Researcher: The target is a Sigma-70 family RNA polymerase sigma factor from Planctomycetota, possibly just one domain of it.

Target: MCSEKALLDKAARGCRDSLCQIYETHKDHLLTLARGLCGDRSTAEDVVHDVFVAFAMSLPRLRVKTSLKGYLSVSVCNRVRDLARTEMRRRRDPGRFDPGPADTAAPDAHAADAELTDRLRAALEHVPLDQREVLLLRAQAGLTFEQIAQHQGISSNTARGRYRYGIDKLRSLLNRGCER

Starting minibinder: SISLSEAFKILKERKEKVKNPKIAKMVQFLLNLFSQGLKEVSPENMSEEERRDYEQALEMAENFLKEAE

Predicted structure:
Amino acid sequence: MCSEKALLDKAARGCRDSLCQIYETHKDHLLTLARGLCGDRSTAEDVVHDVFVAFAMSLPRLRVKTSLKGYLSVSVCNRVRDLARTEMRRRRDPGRFDPGPADTAAPDAHAADAELTDRLRAALEHVPLDQREVLLLRAQAGLTFEQIAQHQGISSNTARGRYRYGIDKLRSLLNRGCER
Amino acid sequence: SISLSEAFKILKERKEKVKNPKIAKMVQFLLNLFSQGLKEVSPENMSEEERRDYEQALEMAENFLKEAE
């Protein structure tokens, strides 16, 4: 059994089997994270793909200080932020992009069944992105508030506040699905 | 009156018995929100605000377990 460090070293030397093993080990949890952040299945798949391409290209010079899971999870968040900036620009023309009805994709959604549930994913889509990242990075990647604060460029107290607001929002949204 | 750590252990054990994978994944996400907090601060050193937030996460997890049981 290869350690994570040994697997990274082999992949950095060009071993395609090692890179493939890293991909297979991480693809599902990264897709789960991406689906929670952006909500759209196709976009989430593109994000994970782009992250792995960038990871593979950076491998010879890469120094992973945290876990590989943590590094790749932050990479997903960064890619989603880039797309969110593009989406904010497109809000000046809101009629230009109209995603197809969600129900047309449901019959072939076995990949979505391997991810977050539709109920949790739908609730997370309504949590502001900065707060949503905090929830997902803690739950999926195991990052501390200090690490999340560093990633978001804020204080640890602000990151804790985003967590609190995110938890409150998530609770409210999930309780709507369980009306009394 | 059980501690947050005891509540977490009970919910984790109940989750392992759930057959519906959608419910199990939802509960696991919510339990992870709490378990990460335990890595950073022990339950006796948690602020009141942290305790409230973690109690909410565990409450949500329990509600979904009841849905599956």
């Amino acid at each position: 059994m290869c350690s994570e460090k040994a697997l990274l070293d082999k992949a950095a030397r060009g071993c395609r089997d090692s890179l493939c093993q890293i991909y297979e080990t991480h693809k599902d949890h990264l897709l789960t994270l991406a689906r929670g952040l952006c909500g759209d299945r196709s976009t989430a798949e593109d994000v994970v793909h782009d992250v792995f391409v960038a990871f593979a290209m950076s491998l010879p010079r890469l120094r992973v200080k945290t876990s590989l899971k943590g590094y790749l999870s932050v990479s997903v968040c960064n890619r989603v932020r880039d797309l969110a900036r593009t989406e904010m620009r497109r809000r000046r023309d809101p009629g230009r992009f109209d995603p197809g009805p969600a129900d047309t994709a449901a019959p072939d959604a076995h990949a979505a069944d391997a991810e977050l549930t539709d109920r949790l994913r739908a609730a997370l889509e309504h949590v502001p992105l900065d707060q949503r990242e905090v929830l997902l990075l803690r739950a999926q990647a195991g990052l501390t508030f200090e690490q999340i604060a560093q990633h978001q460029g804020i204080s640890s107290n602000t990151a804790r506040g985003r967590y609190r607001y995110g938890i409150d929002k998530l609770r409210s949204l999930l309780n709507r699905g369980c009306e009394r | 009156s059980i501690s947050l750590s005891e509540a977490f252990k009970i919910l984790k054990e109940r989750k392992e018995k759930v057959k519906n994978p959608k419910i199990a994944k939802m509960v696991q996400f919510l339990l992870n929100l709490f378990s990460q907090g335990l890595k950073e601060v022990s339950p006796e050193n948690m602020s009141e605000e942290e305790r409230r937030d973690y109690e909410q996460a565990l409450e949500m997890a329990e509600n979904f377990l009841k849905e599956a049981e």

Modeller: All structures and binding changes here are computed predictions rather than experimental observations.

Researcher: The first variant changes binder methionine 60 to phenylalanine. In helix 3, Met60 rests against target Arg171. What happens?

Modeller: Computed binding goes down sharply, and the complex has no reliable arrangement. A rigid ring may not fit where flexible methionine does.

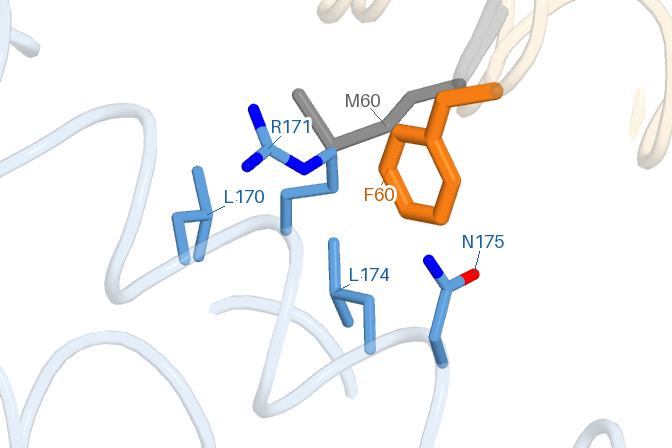
Methionine 60 to phenylalanine near target Leu170, Arg171 and Leu174, with the old side chain gray, the new one orange and target residues blue. Dashes in these pictures mark polar contacts in a single prediction; the text counts only contacts that most of the models share.

Researcher: What about leucine 33 to methionine? In helix 2, Leu33 touches target Leu135 and Ala139, and its backbone hydrogen-bonds to Tyr163.

Modeller: That is predicted to impair binding. Met33 keeps the nonpolar contacts and reaches target Tyr163 and Ile167, but the hydrogen bond goes, as does binder Tyr54's contact with Tyr163. The longer chain may disturb its neighbours.

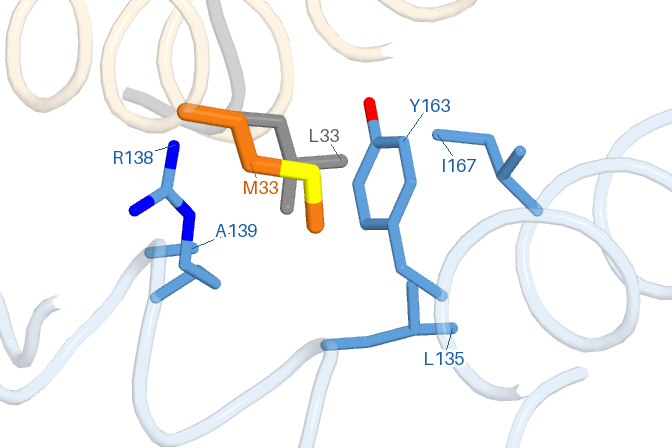
Leucine 33 to methionine among target Leu135, Ala139, Tyr163 and Ile167.

Researcher: Next are aspartate 53 to asparagine and methionine 60 to serine. Asp53 forms a salt bridge with target Arg164, near the like-charged Asp168, while Met60 meets Arg171.

Modeller: The pair is expected to reduce affinity greatly, with no dependable placement. Losing either the charge or the nonpolar bulk could be responsible.

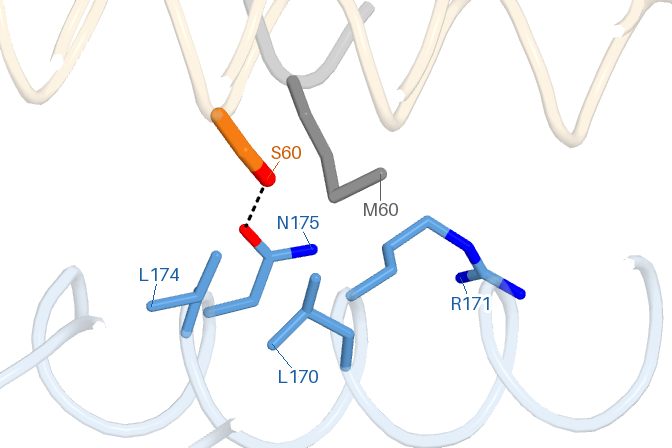
Methionine 60 to serine near target Leu170, Arg171 and Leu174.

Researcher: Take glycine 37 to alanine, tyrosine 54 to histidine and glutamine 56 to lysine. Gly37 grazes target Arg138, Tyr54 lies against Tyr163, and Gln56 contacts Ile167 and Arg171.

Modeller: Computed binding falls steeply. The binder's position becomes uncertain, so contacts cannot tell us which mutation matters.

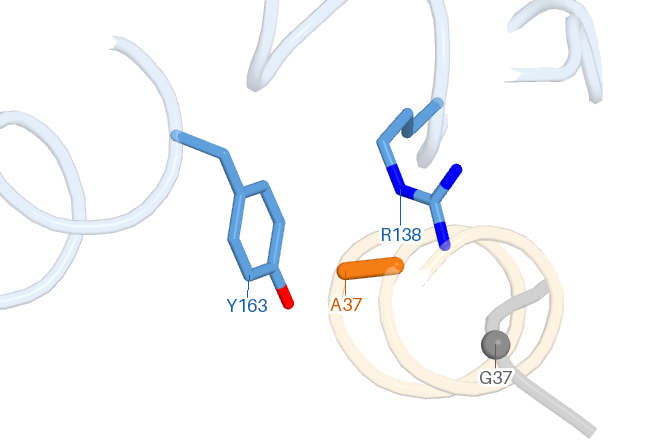
Glycine 37 to alanine near target Arg138 and Tyr163, with the variant overlaid on the template's pose.

Researcher: And glutamine 36 to arginine with tyrosine 54 to alanine? Gln36 touches target Arg138 and Gly142 and hydrogen-bonds to the loop backbone at Gly142 and Leu143. Tyr54 meets Tyr163.

Modeller: This variant is predicted to impair binding. Arg36 gains a backbone hydrogen bond with target Arg138 but loses those to the loop, and Ala54 makes no lasting contact. Although binder Glu40 picks up target Phe145 and Arg160, the lost bonds or a positive charge beside Arg138 may cost more.

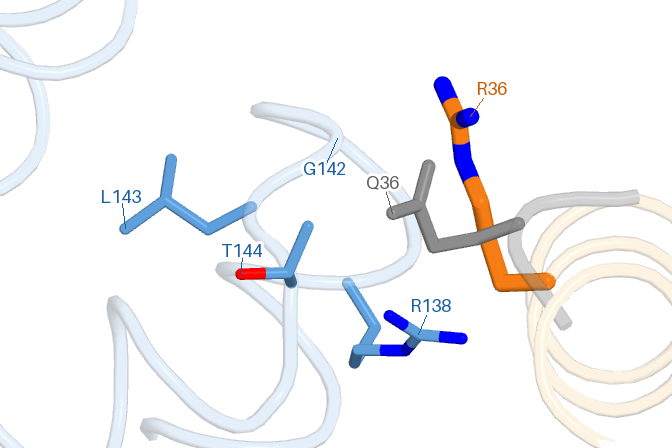
Glutamine 36 to arginine beside target Arg138, Gly142 and Leu143.

Researcher: How does asparagine 32 to tyrosine fare? Asn32 sits against target Ala139 and hydrogen-bonds to its backbone.

Modeller: It is expected to reduce affinity severely, leaving no trustworthy complex. Tyrosine probably cannot reproduce the small amide's close approach to the backbone.

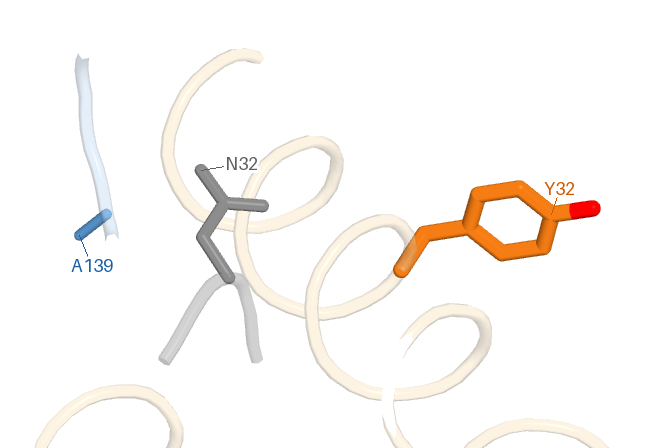
Asparagine 32 to tyrosine by target Ala139, with the variant overlaid on the template's pose.

Researcher: Consider methionine 26 to glutamine, in helix 2. Met26 lies against target Thr117 and Leu120.

Modeller: Computed binding goes up substantially, and this becomes the template. Gln26 touches target Asp118 and Leu120 and hydrogen-bonds to the backbone of Arg119 and Leu120. Where the target's loop enters a helix, exposed backbone groups may be poorly suited to a large, greasy neighbour.

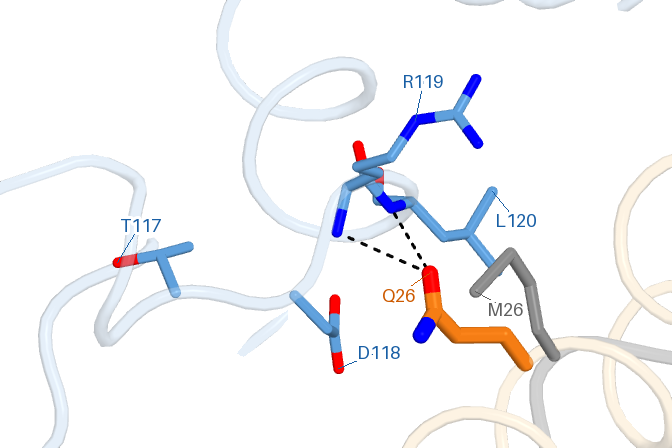
Methionine 26 to glutamine beside target Thr117, Asp118, Arg119 and Leu120.

Researcher: Now phenylalanine 29 to leucine, leucine 33 to isoleucine and glutamate 67 to methionine. Phe29 nestles among target Leu120, Leu135, Leu136, Ala139 and Gln140. Leu33 touches Leu135 and Ala139, and Glu67 pairs with Arg119.

Modeller: Together they are predicted to impair binding heavily. The binder shifts, and Leu29 loses target Leu135 and Ala139. Ile33 keeps its contacts and adds a backbone hydrogen bond with Tyr163, while Met67 trades the salt bridge for contact with Leu116. Binder Asn32 also loses its hydrogen bond. An underfilled hydrophobic patch is plausible, but no mutation is isolated.

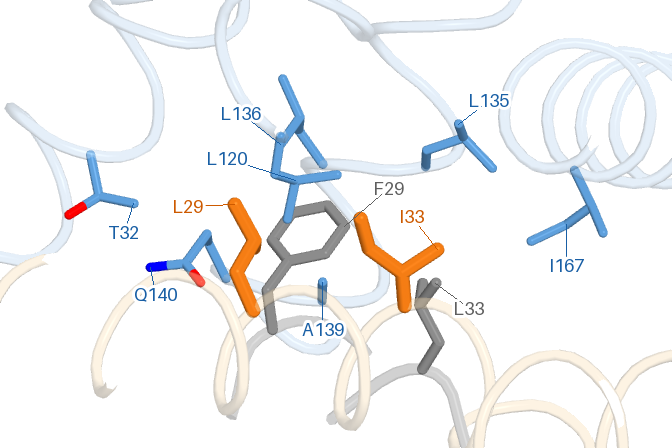
Phenylalanine 29 to leucine and leucine 33 to isoleucine among target Leu120, Leu135, Leu136 and Ala139.

Researcher: What about phenylalanine 29 to tyrosine alone, in that same leucine-rich patch?

Modeller: Computed binding drops a long way. Tyr29 retains only target Leu120, and binder Gln26 loses its hydrogen bond to Arg119. The hydroxyl is probably costly to bury among leucines.

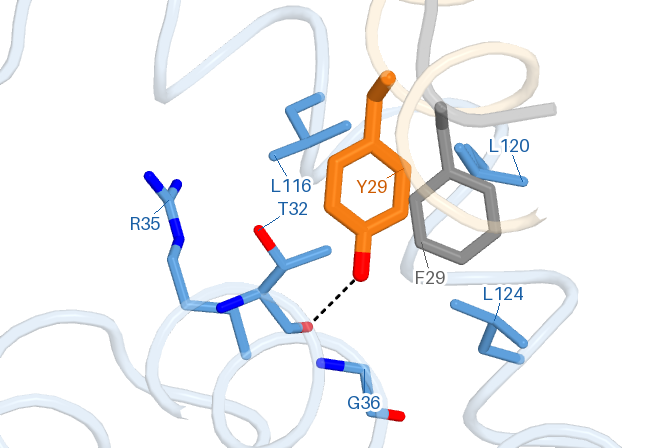
Phenylalanine 29 to tyrosine near target Leu116, Leu120 and Leu124, with the old binder overlaid on the new pose.

Researcher: Another variant combines glutamine 26 to phenylalanine, glutamine 36 to tryptophan and aspartate 53 to glutamine. Gln26 bonds to the target backbone at Arg119 and Leu120, and Gln36 at Gly142. Asp53 contacts Tyr163 and pairs with Arg164.

Modeller: It is expected to reduce affinity markedly, and no convincing pose emerges. Bulky rings near the target backbone or the missing charge could each contribute.

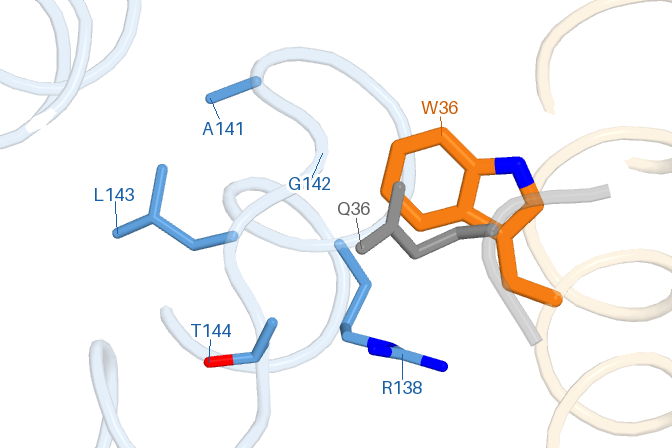
Glutamine 36 to tryptophan near target Arg138, Gly142 and Leu143.

Researcher: Then glutamine 26 to alanine with glutamine 56 to lysine? Gln26 makes those backbone bonds, while Gln56 touches target Ile167 and Arg171 and hydrogen-bonds to Asp168.

Modeller: These are predicted to improve binding, giving a new template. Lys56 keeps the packing and forms a salt bridge with target Asp168, while Ala26 only brushes Leu116, Thr117 and Leu120. Binder Glu59 gains a bridge to target Arg171. Charge pairing may help, though the mutations come together. Gln26's bonds appear dispensable, so its earlier gain may partly reflect removing methionine.

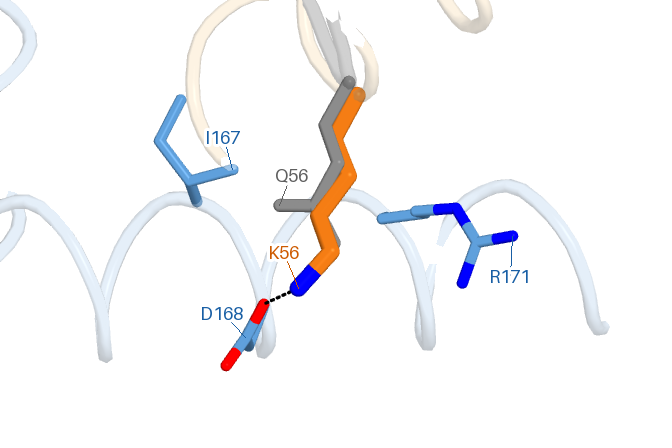
Glutamine 56 to lysine beside target Ile167, Asp168 and Arg171.

Researcher: Next, leucine 30 to tyrosine and asparagine 32 to isoleucine. Leu30 just reaches target Leu170, and Asn32 bonds to the Ala139 backbone.

Modeller: Computed binding goes down drastically, with no settled placement. Isoleucine's side chain cannot make that hydrogen bond, which fits the earlier tyrosine result at 32, but crowding by Tyr30 could also matter.

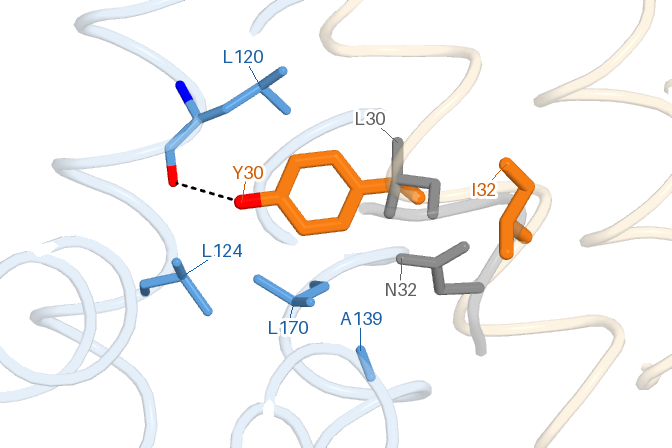
Leucine 30 to tyrosine and asparagine 32 to isoleucine near target Leu120, Leu124, Ala139 and Leu170.

Researcher: How about isoleucine 23 to phenylalanine and phenylalanine 64 to tyrosine? Ile23 skims target Thr117, while Phe64 rests on Thr117, Leu120 and Leu174.

Modeller: They are predicted to impair binding severely, and the docking is unreliable. Either added bulk at 23 or a hydroxyl facing leucines could explain it.

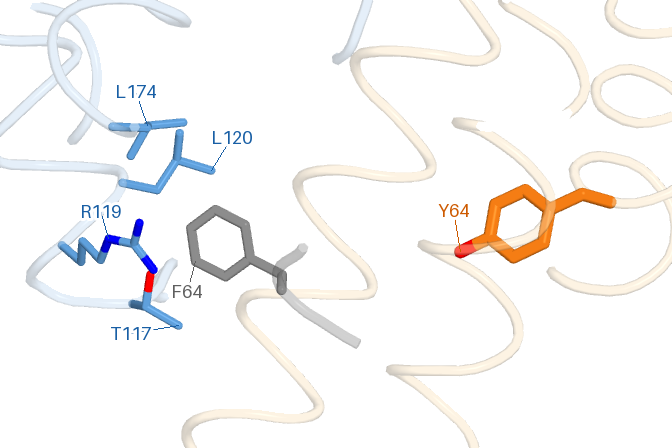
Phenylalanine 64 to tyrosine near target Thr117, Leu120 and Leu174, with the variant overlaid on the template's pose.

Researcher: In helix 3, take aspartate 53 to glutamate, tyrosine 54 to alanine and alanine 57 to leucine. Asp53 pairs with target Arg164 but sits near Asp168. It and Tyr54 contact Tyr163, and Ala57 grazes Ile167.

Modeller: This combination is expected to enhance affinity and becomes the template. Glu53 bridges to target Arg160 and still touches Tyr163, no longer close to Asp168. Ala54 makes no stable contact, but Leu57 settles against Ile167, and binder Phe29 regains target Leu135. Less repulsion and fuller packing may both help, though I cannot divide the credit.

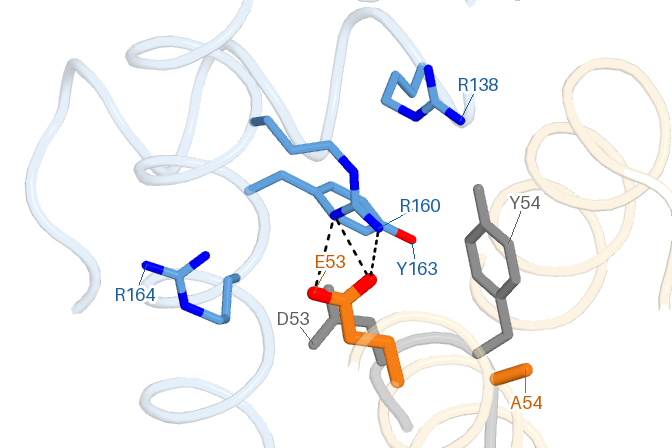
Aspartate 53 to glutamate and tyrosine 54 to alanine near target Arg160, Tyr163 and Arg164.

Researcher: What of glutamate 40 to aspartate with methionine 60 to leucine? Glu40 pairs with target Arg138, and Met60 now spans Leu170, Arg171 and Leu174.

Modeller: Computed binding goes down. Asp40 keeps the bridge and adds target Phe145, but Leu60 misses Leu170, and binder Ala26 loses target Leu120. Methionine's reach may matter, although the shorter acid could also contribute.

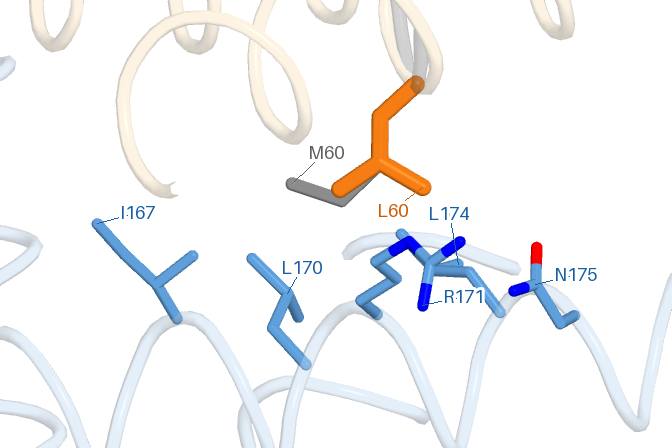
Methionine 60 to leucine beside target Leu170, Arg171 and Leu174.

Researcher: And phenylalanine 29 to tyrosine on this template? Here Phe29 contacts target Leu120, Leu124, Leu135, Leu136 and Ala139.

Modeller: It is expected to reduce affinity, though less drastically than before. Tyr29 exchanges target Leu124 and Leu135 for Leu116 and Gln140, again suggesting that the hydroxyl suits the leucine patch poorly.

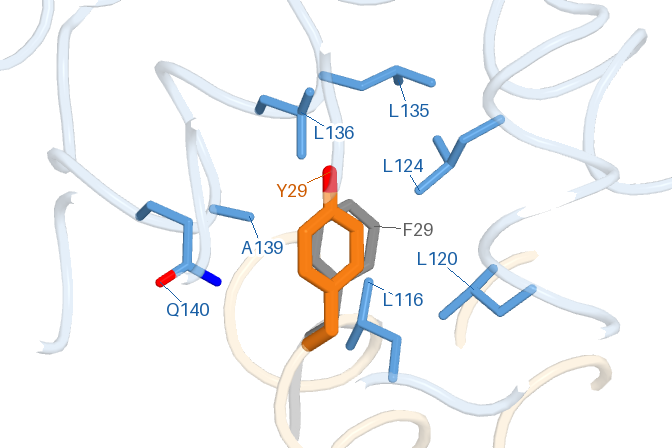
Phenylalanine 29 to tyrosine among target Leu116, Leu120, Leu124, Leu135 and Gln140.

Researcher: Suppose we change alanine 26 to glutamine. Ala26 now sits against target Leu120.

Modeller: Computed binding is essentially unchanged, so the template keeps alanine. Gln26 hydrogen-bonds to the target backbone at Thr117 and Leu120, but binder Lys22 loses target Glu115, and binder Lys25 loses contacts with target Thr32 and Leu116. Gains and losses may cancel.

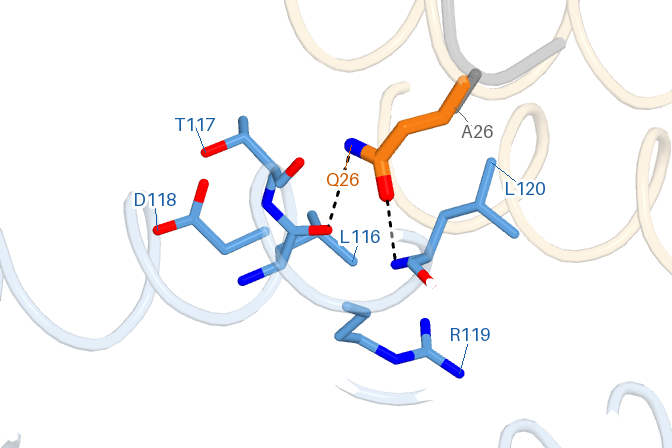
Alanine 26 to glutamine beside target Leu116, Thr117 and Leu120.

Researcher: Consider glutamate 50 to aspartate, glutamate 59 to lysine and asparagine 63 to tryptophan. Glu50 pairs with target Arg160 and Glu59 with Arg171, while Asn63 hardly reaches Asn175.

Modeller: That is predicted to impair binding. Trp63 lies against target Arg171, Leu174 and Asn175, but neither Asp50 nor Lys59 holds a contact. The lost salt bridges probably outweigh the added packing.

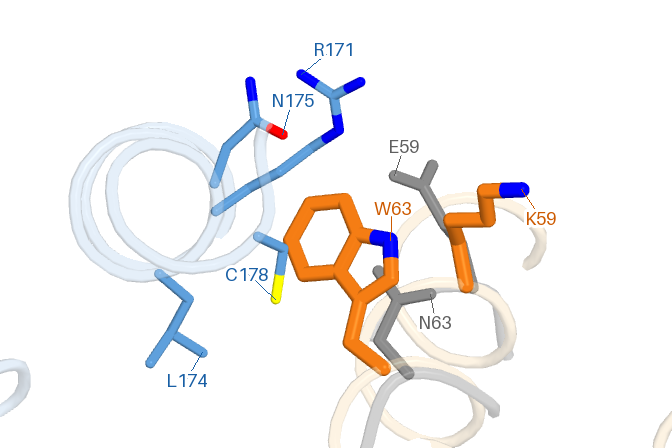
Asparagine 63 to tryptophan and glutamate 59 to lysine near target Arg171, Leu174 and Asn175.

Researcher: Which design is best overall?

Modeller: The template carrying Ala26, Glu53, Ala54, Lys56 and Leu57. It is predicted to improve binding greatly over the start, with a confidently modelled interface.

Final sequence: SISLSEAFKILKERKEKVKNPKIAKAVQFLLNLFSQGLKEVSPENMSEEERREAEKLLEMAENFLKEAE

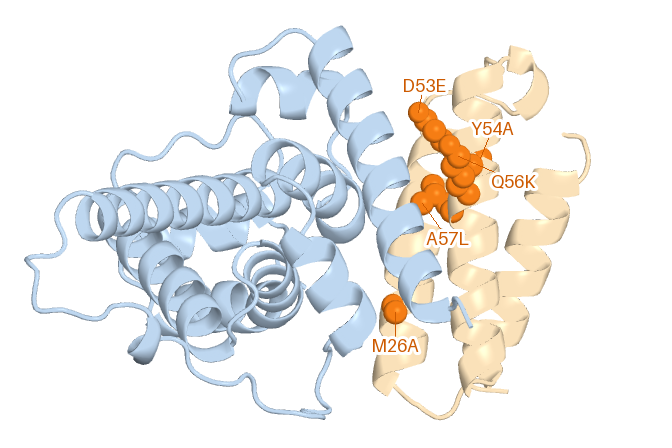
The final complex, with the target pale blue, the binder pale orange and side chains that differ from the start as orange spheres.

Researcher: What does this target want from a binder?

Modeller: The predictions favor a nonpolar centre across helices 2 and 3. Binder Phe29 and Leu33 cover the target patch around Leu135 and Ala139, while Leu57, Met60 and Phe64 cover Ile167, Leu170, Leu174 and Leu120. Binder Asn32 and Gln36 supply amides to the target backbone at Ala139 and Gly142, and position 26 suits alanine or glutamine.

Around that centre, they favor complementary charges: binder glutamates at 40 for target Arg138, 49 for Arg164, 50 and 53 for Arg160, 59 for Arg171 and 67 for Arg119, with lysine at 56 for Asp168.

The clearest things to avoid are tyrosine at 29 or 32, methionine at 26 or 33, and phenylalanine at 60. More tentatively, since the evidence comes from combined mutations, avoid removing the acidic charges, shortening Met60 or replacing Gln36 with something bulkier.